# Minibinder design against ketoacyl reductase

Target, ketoacyl reductase: MPLLTVIGAGPGLGLEIARVFGHAGFTVALLSRHQEKLDGLAALLADEGIQAKGFAADIARPETLTAALQAVKDEQGPIDVLEFSPADVSLAPASVLEVTPENLQPQIDFYLGGALRAAGAVLPDMIARGSGTILVTTGGGSITPNAAYANIGIAAAGLRNWTLNLHDALQPQGVYVAHIAISALINAGHPDAAADVIAKSYLDLYVKRDRAELHYVAHTA

Starting binder: DEDLYEEFLEFLEERGVDLDEEEIKKFYKSFKKPYEYYKKQNPDLTDKELIKEVFYNFPVFRF

Backbone model:
Amino acid sequence: MPLLTVIGAGPGLGLEIARVFGHAGFTVALLSRHQEKLDGLAALLADEGIQAKGFAADIARPETLTAALQAVKDEQGPIDVLEFSPADVSLAPASVLEVTPENLQPQIDFYLGGALRAAGAVLPDMIARGSGTILVTTGGGSITPNAAYANIGIAAAGLRNWTLNLHDALQPQGVYVAHIAISALINAGHPDAAADVIAKSYLDLYVKRDRAELHYVAHTA
Amino acid sequence: DEDLYEEFLEFLEERGVDLDEEEIKKFYKSFKKPYEYYKKQNPDLTDKELIKEVFYNFPVFRF
């Protein structure tokens, strides 16, 4: 069975991505900070016949991410699809005139540093096999500047740029990489913003491999 | 403001947010930054509208 690994797994979009791929025949690994919450998500997936396991990791402690991804590979085998979409509510936004090196660096370390480490854990195996998929999620600020979130936007734009370069570099090697930017108030009334609806786009990208980037836009309710 | 914090909590509860009390307090501090920015730009928006604007653009879509 192919293996999906979700980095930043939670009860919203992360669970729905795991559900959509799981029903398509994937085994699932779930990574986020709290093992107890991950065990709960894995149990929900198991009730639907989806083989899933949680692996606690904290992107702010990079060695834990590396160790968790190694544990996934040791216990569940090679990673066929990596989805990267973490969030940390404690990393405060800064508006455009308030950005400093000090409030920018944690955003860079979390989003860019996290993505680079996650990719480093899977790409050698994917390249050697001539197959694999990496899906990188950002908020819409990676594409559309937003002055209220300027420090986050810098990190997200950098992550977007790197992801698009990775798409081009890895295509000849059989590895598909795509960036998904989400401009939506998820699960807040609009039908197109429902997490299960958004998650279908991730499986569609995996199947079709037809673009480097999807800007998913849904109206607020 | 205490009214804003209660509106923020209601918004989180409606979305089934799985954060403990200390994490919610940290989140509120992070939320207040873009909230105050948008309020200055759009003084006629209600608190509920401002909360939606913040969450539409905040990369916390992963709860």

All structures and binding effects here were predicted by computation, and none was measured experimentally.

## Step 1: R15V, S30N, Y56M, F63Q

Together, R15V, S30N, Y56M and F63Q ranked higher than the starting binder and became the reference. At the binder's C-terminus, Q63 gave up the phenylalanine's packing on target V89 and hydrogen-bonded to the backbone of target G8, G10 and G14. N30, in helix 2, added a hydrogen bond to the target's S90 backbone, whereas V15 and M56 lost their predecessors' hydrogen bonds. Polar side chains suit exposed backbone, but no single mutation could be credited.

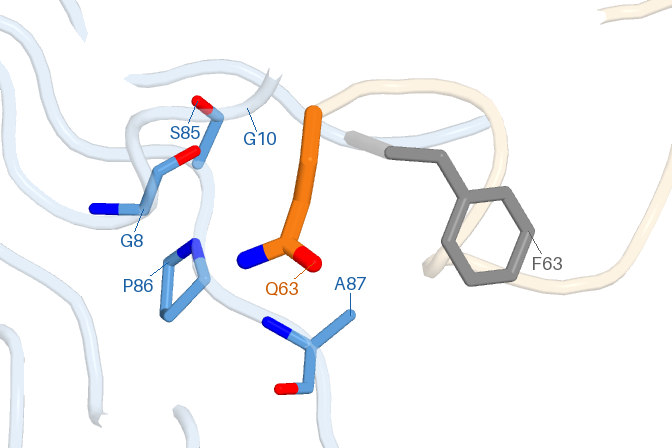
F63Q near target G8, G10 and A87, with the old binder laid onto the new pose (old side chain gray, new orange, target residues blue). Here and below, any dashes link polar atoms that lie close in one sampled model; the description keeps to bonds found in a majority of the models.

## Step 2: F27E

F27E produced a large predicted loss. This helix 2 position still touched target V89, but binder L19 no longer did, and N30 lost its bond to the target's S90 backbone. A carboxylate was probably a poor replacement for an aromatic ring against nonpolar valine.

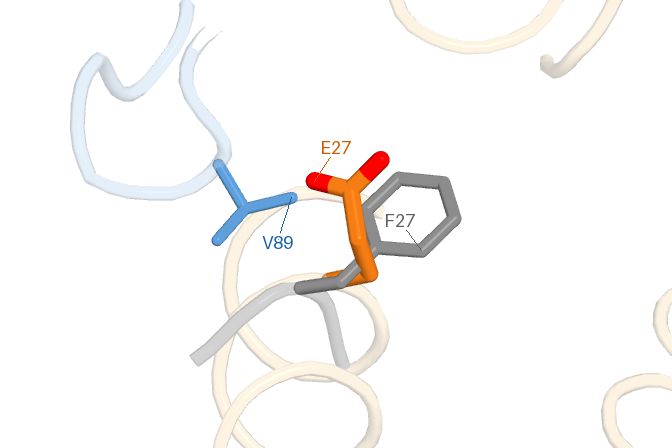
F27E beside target V89.

## Step 3: Y38K, F58Q, P59L, Q63Y

The combination of Y38K, F58Q, P59L and Q63Y ranked lower than the reference. The pose shifted, and each mutated position gave something up. K38 stopped packing on target A148 and Y149, Q58 left target P93, and L59 lost the proline's seat against target A87, Y111 and I152. Y63 lacked the glutamine's hydrogen bonds to the target's glycine-rich loop.

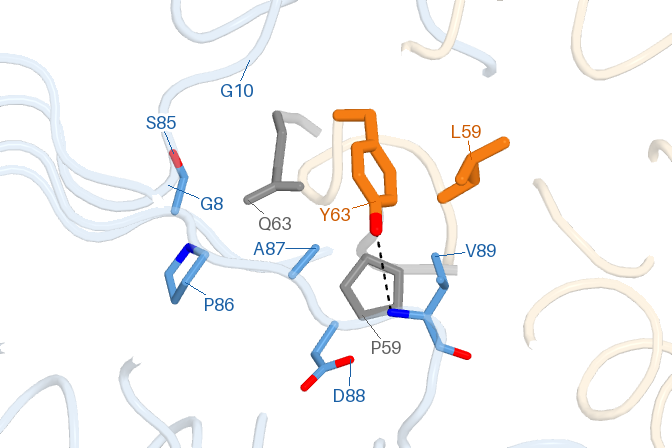
Q63Y and P59L near target G8, G10 and S85–V89.

## Step 4: D18A, E23Q, F27W, Q63E

D18A, E23Q, F27W and Q63E were computed to be strongly unfavorable as a set. No reliable binding pose emerged, so the new contacts were unknown. The set removed the acidic D18 and E23 from beside the target's basic R33/K37 patch, enlarged the ring against target V89 and added charge by the glycine-rich loop. Any of these could have contributed.

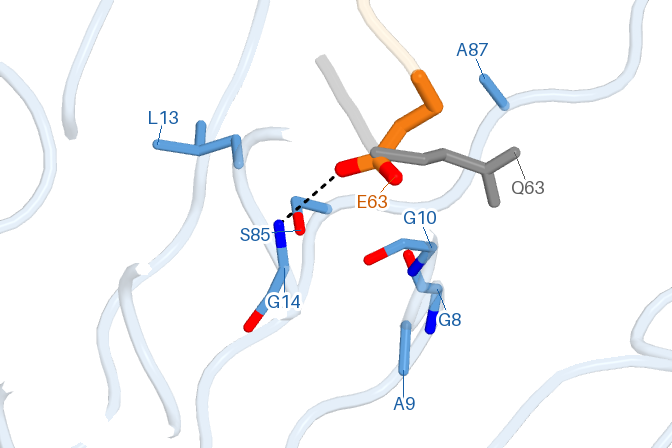
Q63E near target G8–G10, L13 and G14.

## Step 5: E23L

On its own, E23L ranked lower. From helix 2, the glutamate had formed salt bridges with target R33 and K37 and a hydrogen bond with target H34. Leucine packed on target V89 instead, which apparently did not make up for the lost charge pairing.

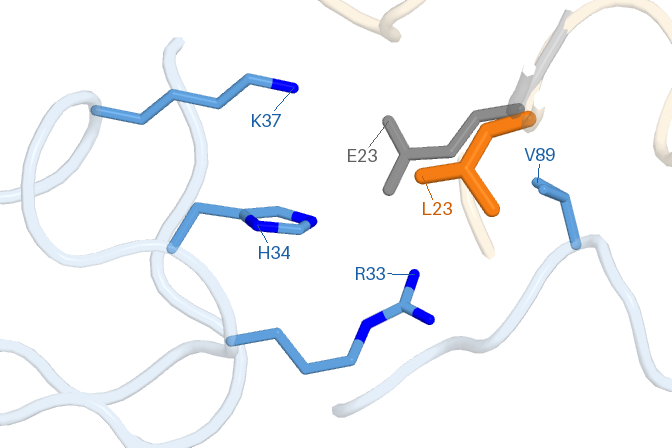
E23L among target R33, H34, K37 and V89.

## Step 6: E23D, K33L, F55W, M56Q

A predicted loss followed E23D, K33L, F55W and M56Q. The shorter D23 kept the salt bridge to target R33 but missed K37 and H34. Binder L33 exchanged a salt bridge with target E98 for packing on P93. In helix 3, W55 and Q56 only grazed target L185, on which both old residues had packed. The cost could not be divided among these changes.

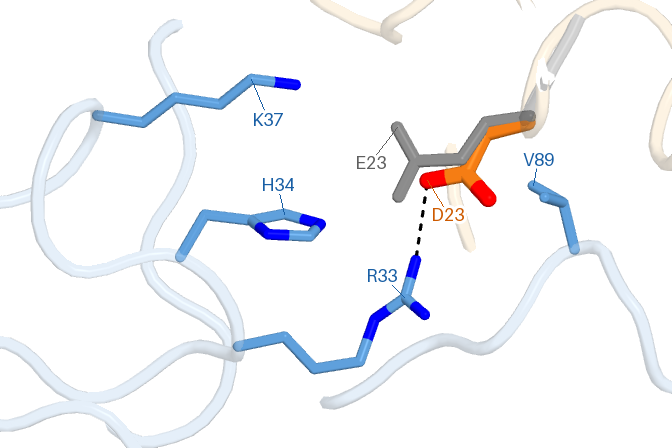
E23D with target R33, H34, K37 and V89.

## Step 7: P34M

P34M left the ranking essentially unchanged, and the reference was kept. Methionine preserved this helix 2 position's packing on target P93 and Y149 and also reached A148, while binder Y37 lost touch with target A147. Either nonpolar side chain seemed adequate here.

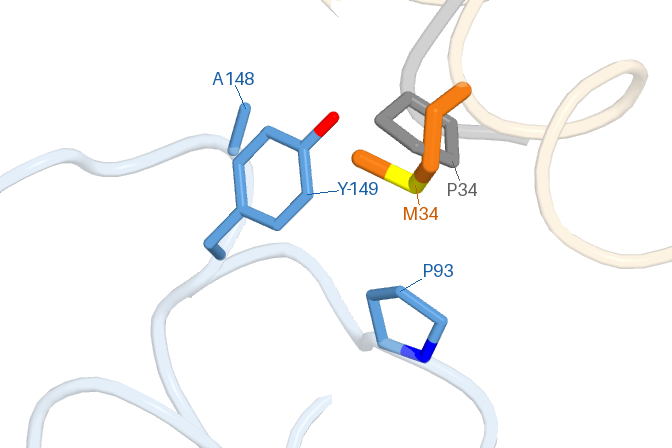
P34M against target P93, A148 and Y149.

## Step 8: F61N

F61N gave a predicted gain and was carried into the new reference. In the binder's C-terminal loop, phenylalanine had simply packed on target L185. Asparagine kept that contact, packed on target I186 and hydrogen-bonded to the backbone of A184 and I186. Binder Q63 also gained backbone bonds to target G12 and L13. The small amide probably satisfied backbone groups that an aromatic ring could not.

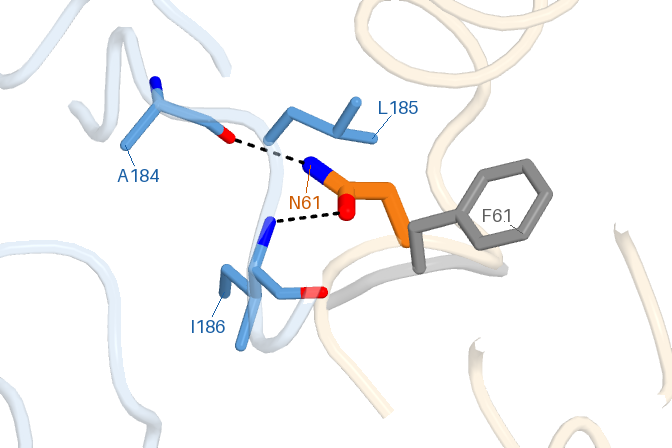
F61N beside target A184, L185 and I186.

## Step 9: E6K

The charge reversal E6K was computed to be about neutral and was not kept. Neither residue at this helix 1 position made lasting contact with the target, which likely explained the indifference.

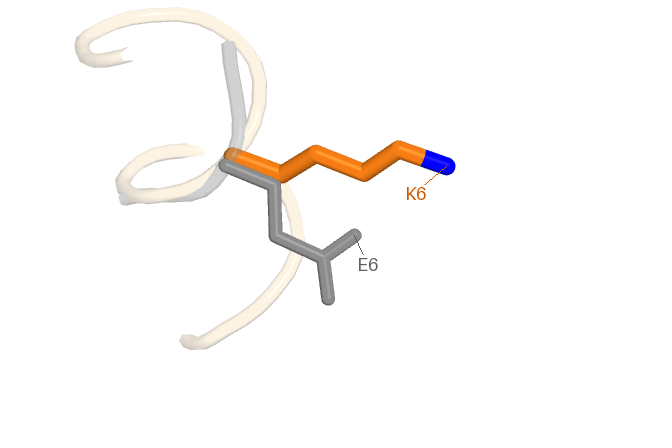
E6K, with no target residue close enough to draw.

## Step 10: E23R, Y37S, F58L, N61H

With E23R, Y37S, F58L and N61H, the design ranked far lower. Its pose was too uncertain to assign contacts. Arginine plausibly introduced repulsion from target R33 and K37. However, the set also removed the rings that had packed on target S95, A147 and A148 (binder Y37) and on P93 and Y149 (binder F58), along with the backbone-binding amide of N61.

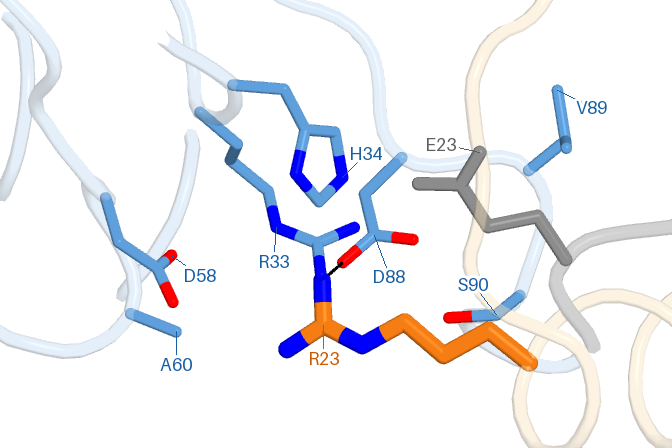
E23R near target R33, H34, D88 and V89.

## Step 11: E23Q, K33R, V60I, R62E

E23Q, K33R, V60I and R62E together brought a large predicted loss. The conservative changes preserved their contacts, binder R33 with target E98 and binder I60 with target V89. Uncharged Q23 lost the glutamate's salt bridges, and E62 made only fleeting contact where arginine had packed on target T138, G139 and I182. These two were the likelier causes, though neither was tested alone.

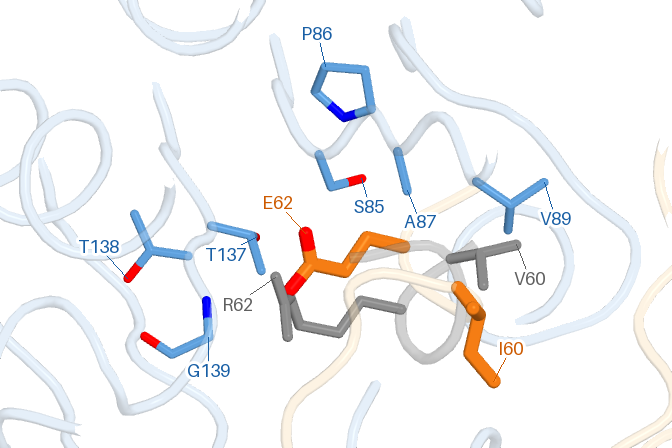
R62E and V60I near target S85–A87, V89 and T137–G139.

## Step 12: Q63F

Restoring the original terminal residue with Q63F was computed to be strongly unfavorable. Phenylalanine still packed on target A87 and kept a backbone bond to L13, but the hydrogen bonds to G8, G10, G12 and G14 disappeared. Glutamine appeared to anchor the binder's tail in the glycine-rich loop, suggesting that it had contributed to the gain in step 1.

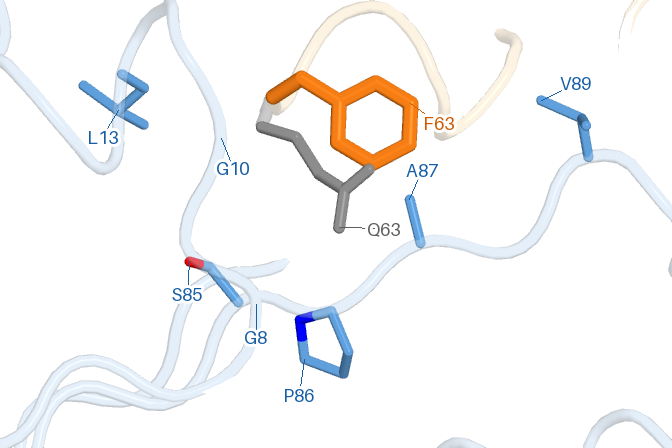
Q63F near target G8, G10, L13 and A87.

## Step 13: K26N, K52Y, M56L, R62D

The design carrying K26N, K52Y, M56L and R62D ranked below the reference. N26 lost the lysine's packing on target S90. Y52 kept contact with target L185 and L56 lost it, while both touched H219. D62 moved from target T138, G139 and I182 to A9, G10 and A87, and binder E23 lost its bonds to target H34 and K37. As in step 11, an acid at position 62 seemed ill suited to the arginine's site, although other mutations accompanied it.

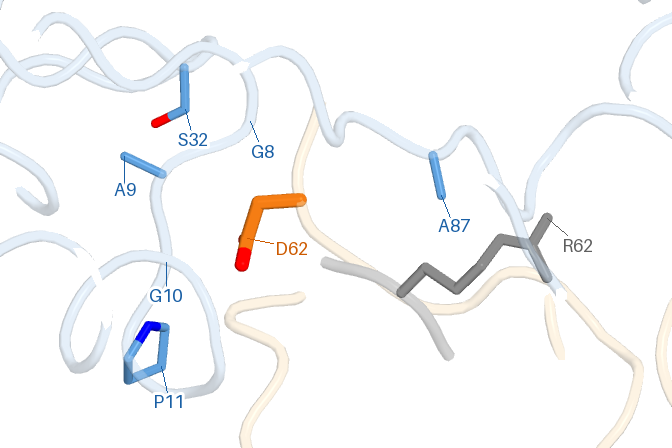
R62D near target G8–P11 and A87, with the old binder laid onto the new pose.

## Step 14: M56K

M56K brought no appreciable predicted change, so methionine stayed. Lysine packed on target A184 and L185 just as methionine had, presumably through the nonpolar stem of its side chain.

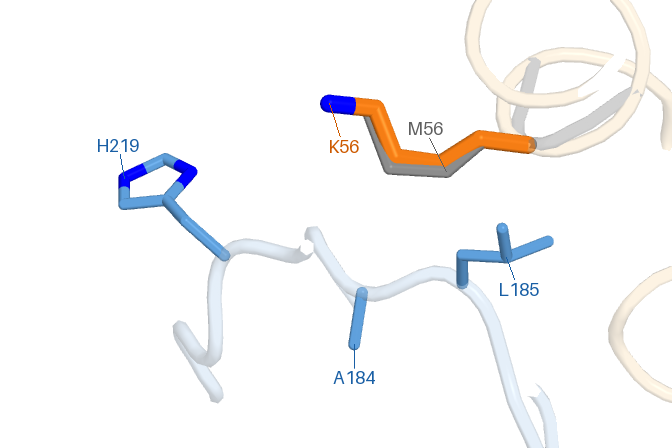
M56K beside target A184, L185 and H219.

## Step 15: K33I, V54T, N57H, R62Q

K33I, V54T, N57H and R62Q ranked about level with the reference and were not adopted. Binder I33 traded the salt bridge to target E98 for packing on P93. In helix 3, T54 kept the backbone hydrogen bond to target Y149, and H57 retained the asparagine's contacts with target N146 and Y149. Unlike the acids, neutral Q62 stayed in the arginine's site, packing on target T137 and I182 and bonding to the G139 backbone.

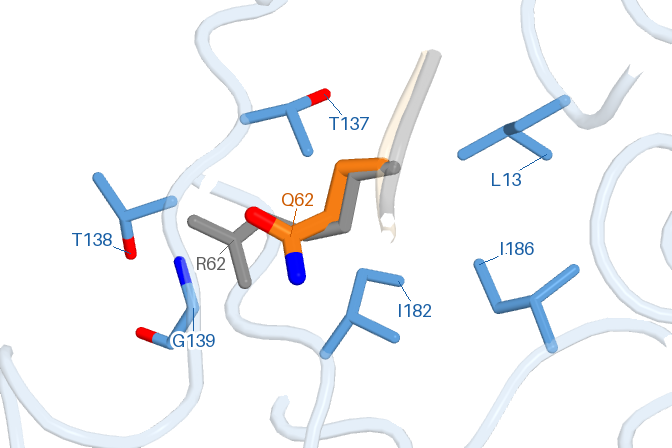
R62Q near target T137–G139 and I182.

## Step 16: K26I, K33I, N57H, R62Q

K26I, K33I, N57H and R62Q were likewise computed to be roughly neutral, leaving the reference in place. I26 packed on target S90 as lysine had, and H57 and Q62 repeated their step 15 contacts. Binder I33 only brushed target A92 and P93, again suggesting that the salt bridge to E98 was dispensable in this combination.

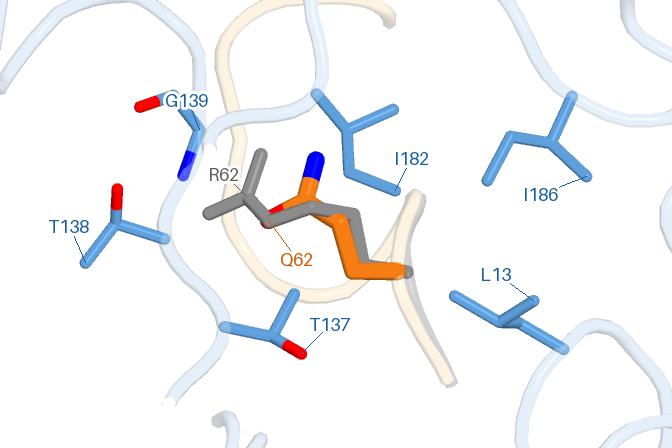
R62Q with target L13, T137–G139, I182 and I186.

## Final design

The best design came from step 8 and carried R15V, S30N, Y56M, F61N and F63Q. It ranked far higher than the starting binder, and its interface was predicted with confidence.

Final binder: DEDLYEEFLEFLEEVGVDLDEEEIKKFYKNFKKPYEYYKKQNPDLTDKELIKEVFMNFPVNRQ

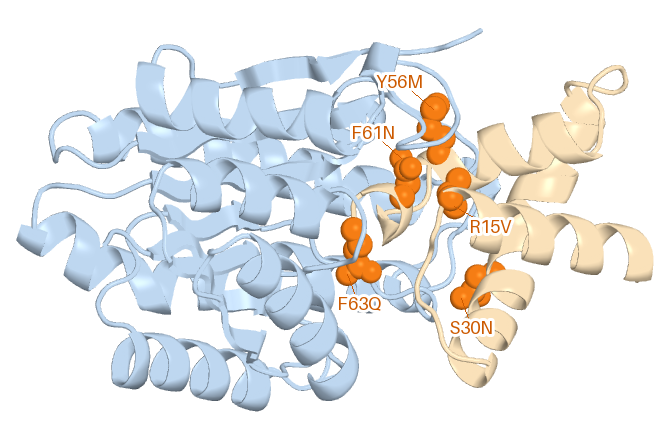
The final complex, with the target pale blue, the binder pale orange and side chains that differ from the start shown as orange spheres.

## What the predictions favored

The predictions favored amide side chains where the binder's tail met target backbone: Q63 at the G8–G14 stretch and N61 at A184–I186. Phenylalanine ranked lower at both positions. In helix 2, they favored E23 facing the target's R33, H34 and K37, and F27 against target V89.

Binder Y37, Y38, F58 and P59 packed on the target around P93, A147–Y149 and I152. They were changed only in unfavorable combinations, so keeping these rings was the cautious choice. There was more latitude at binder positions 6, 34 (proline or methionine) and 56 (methionine or lysine) and, within combinations, at 26, 33, 54 and 57. Position 62 accepted arginine or glutamine.

The changes to avoid, by these predictions, were replacing E23, placing an acid at 27 and putting an aromatic ring at 63. Acids at 62 also looked unfavorable, though only from combined mutations.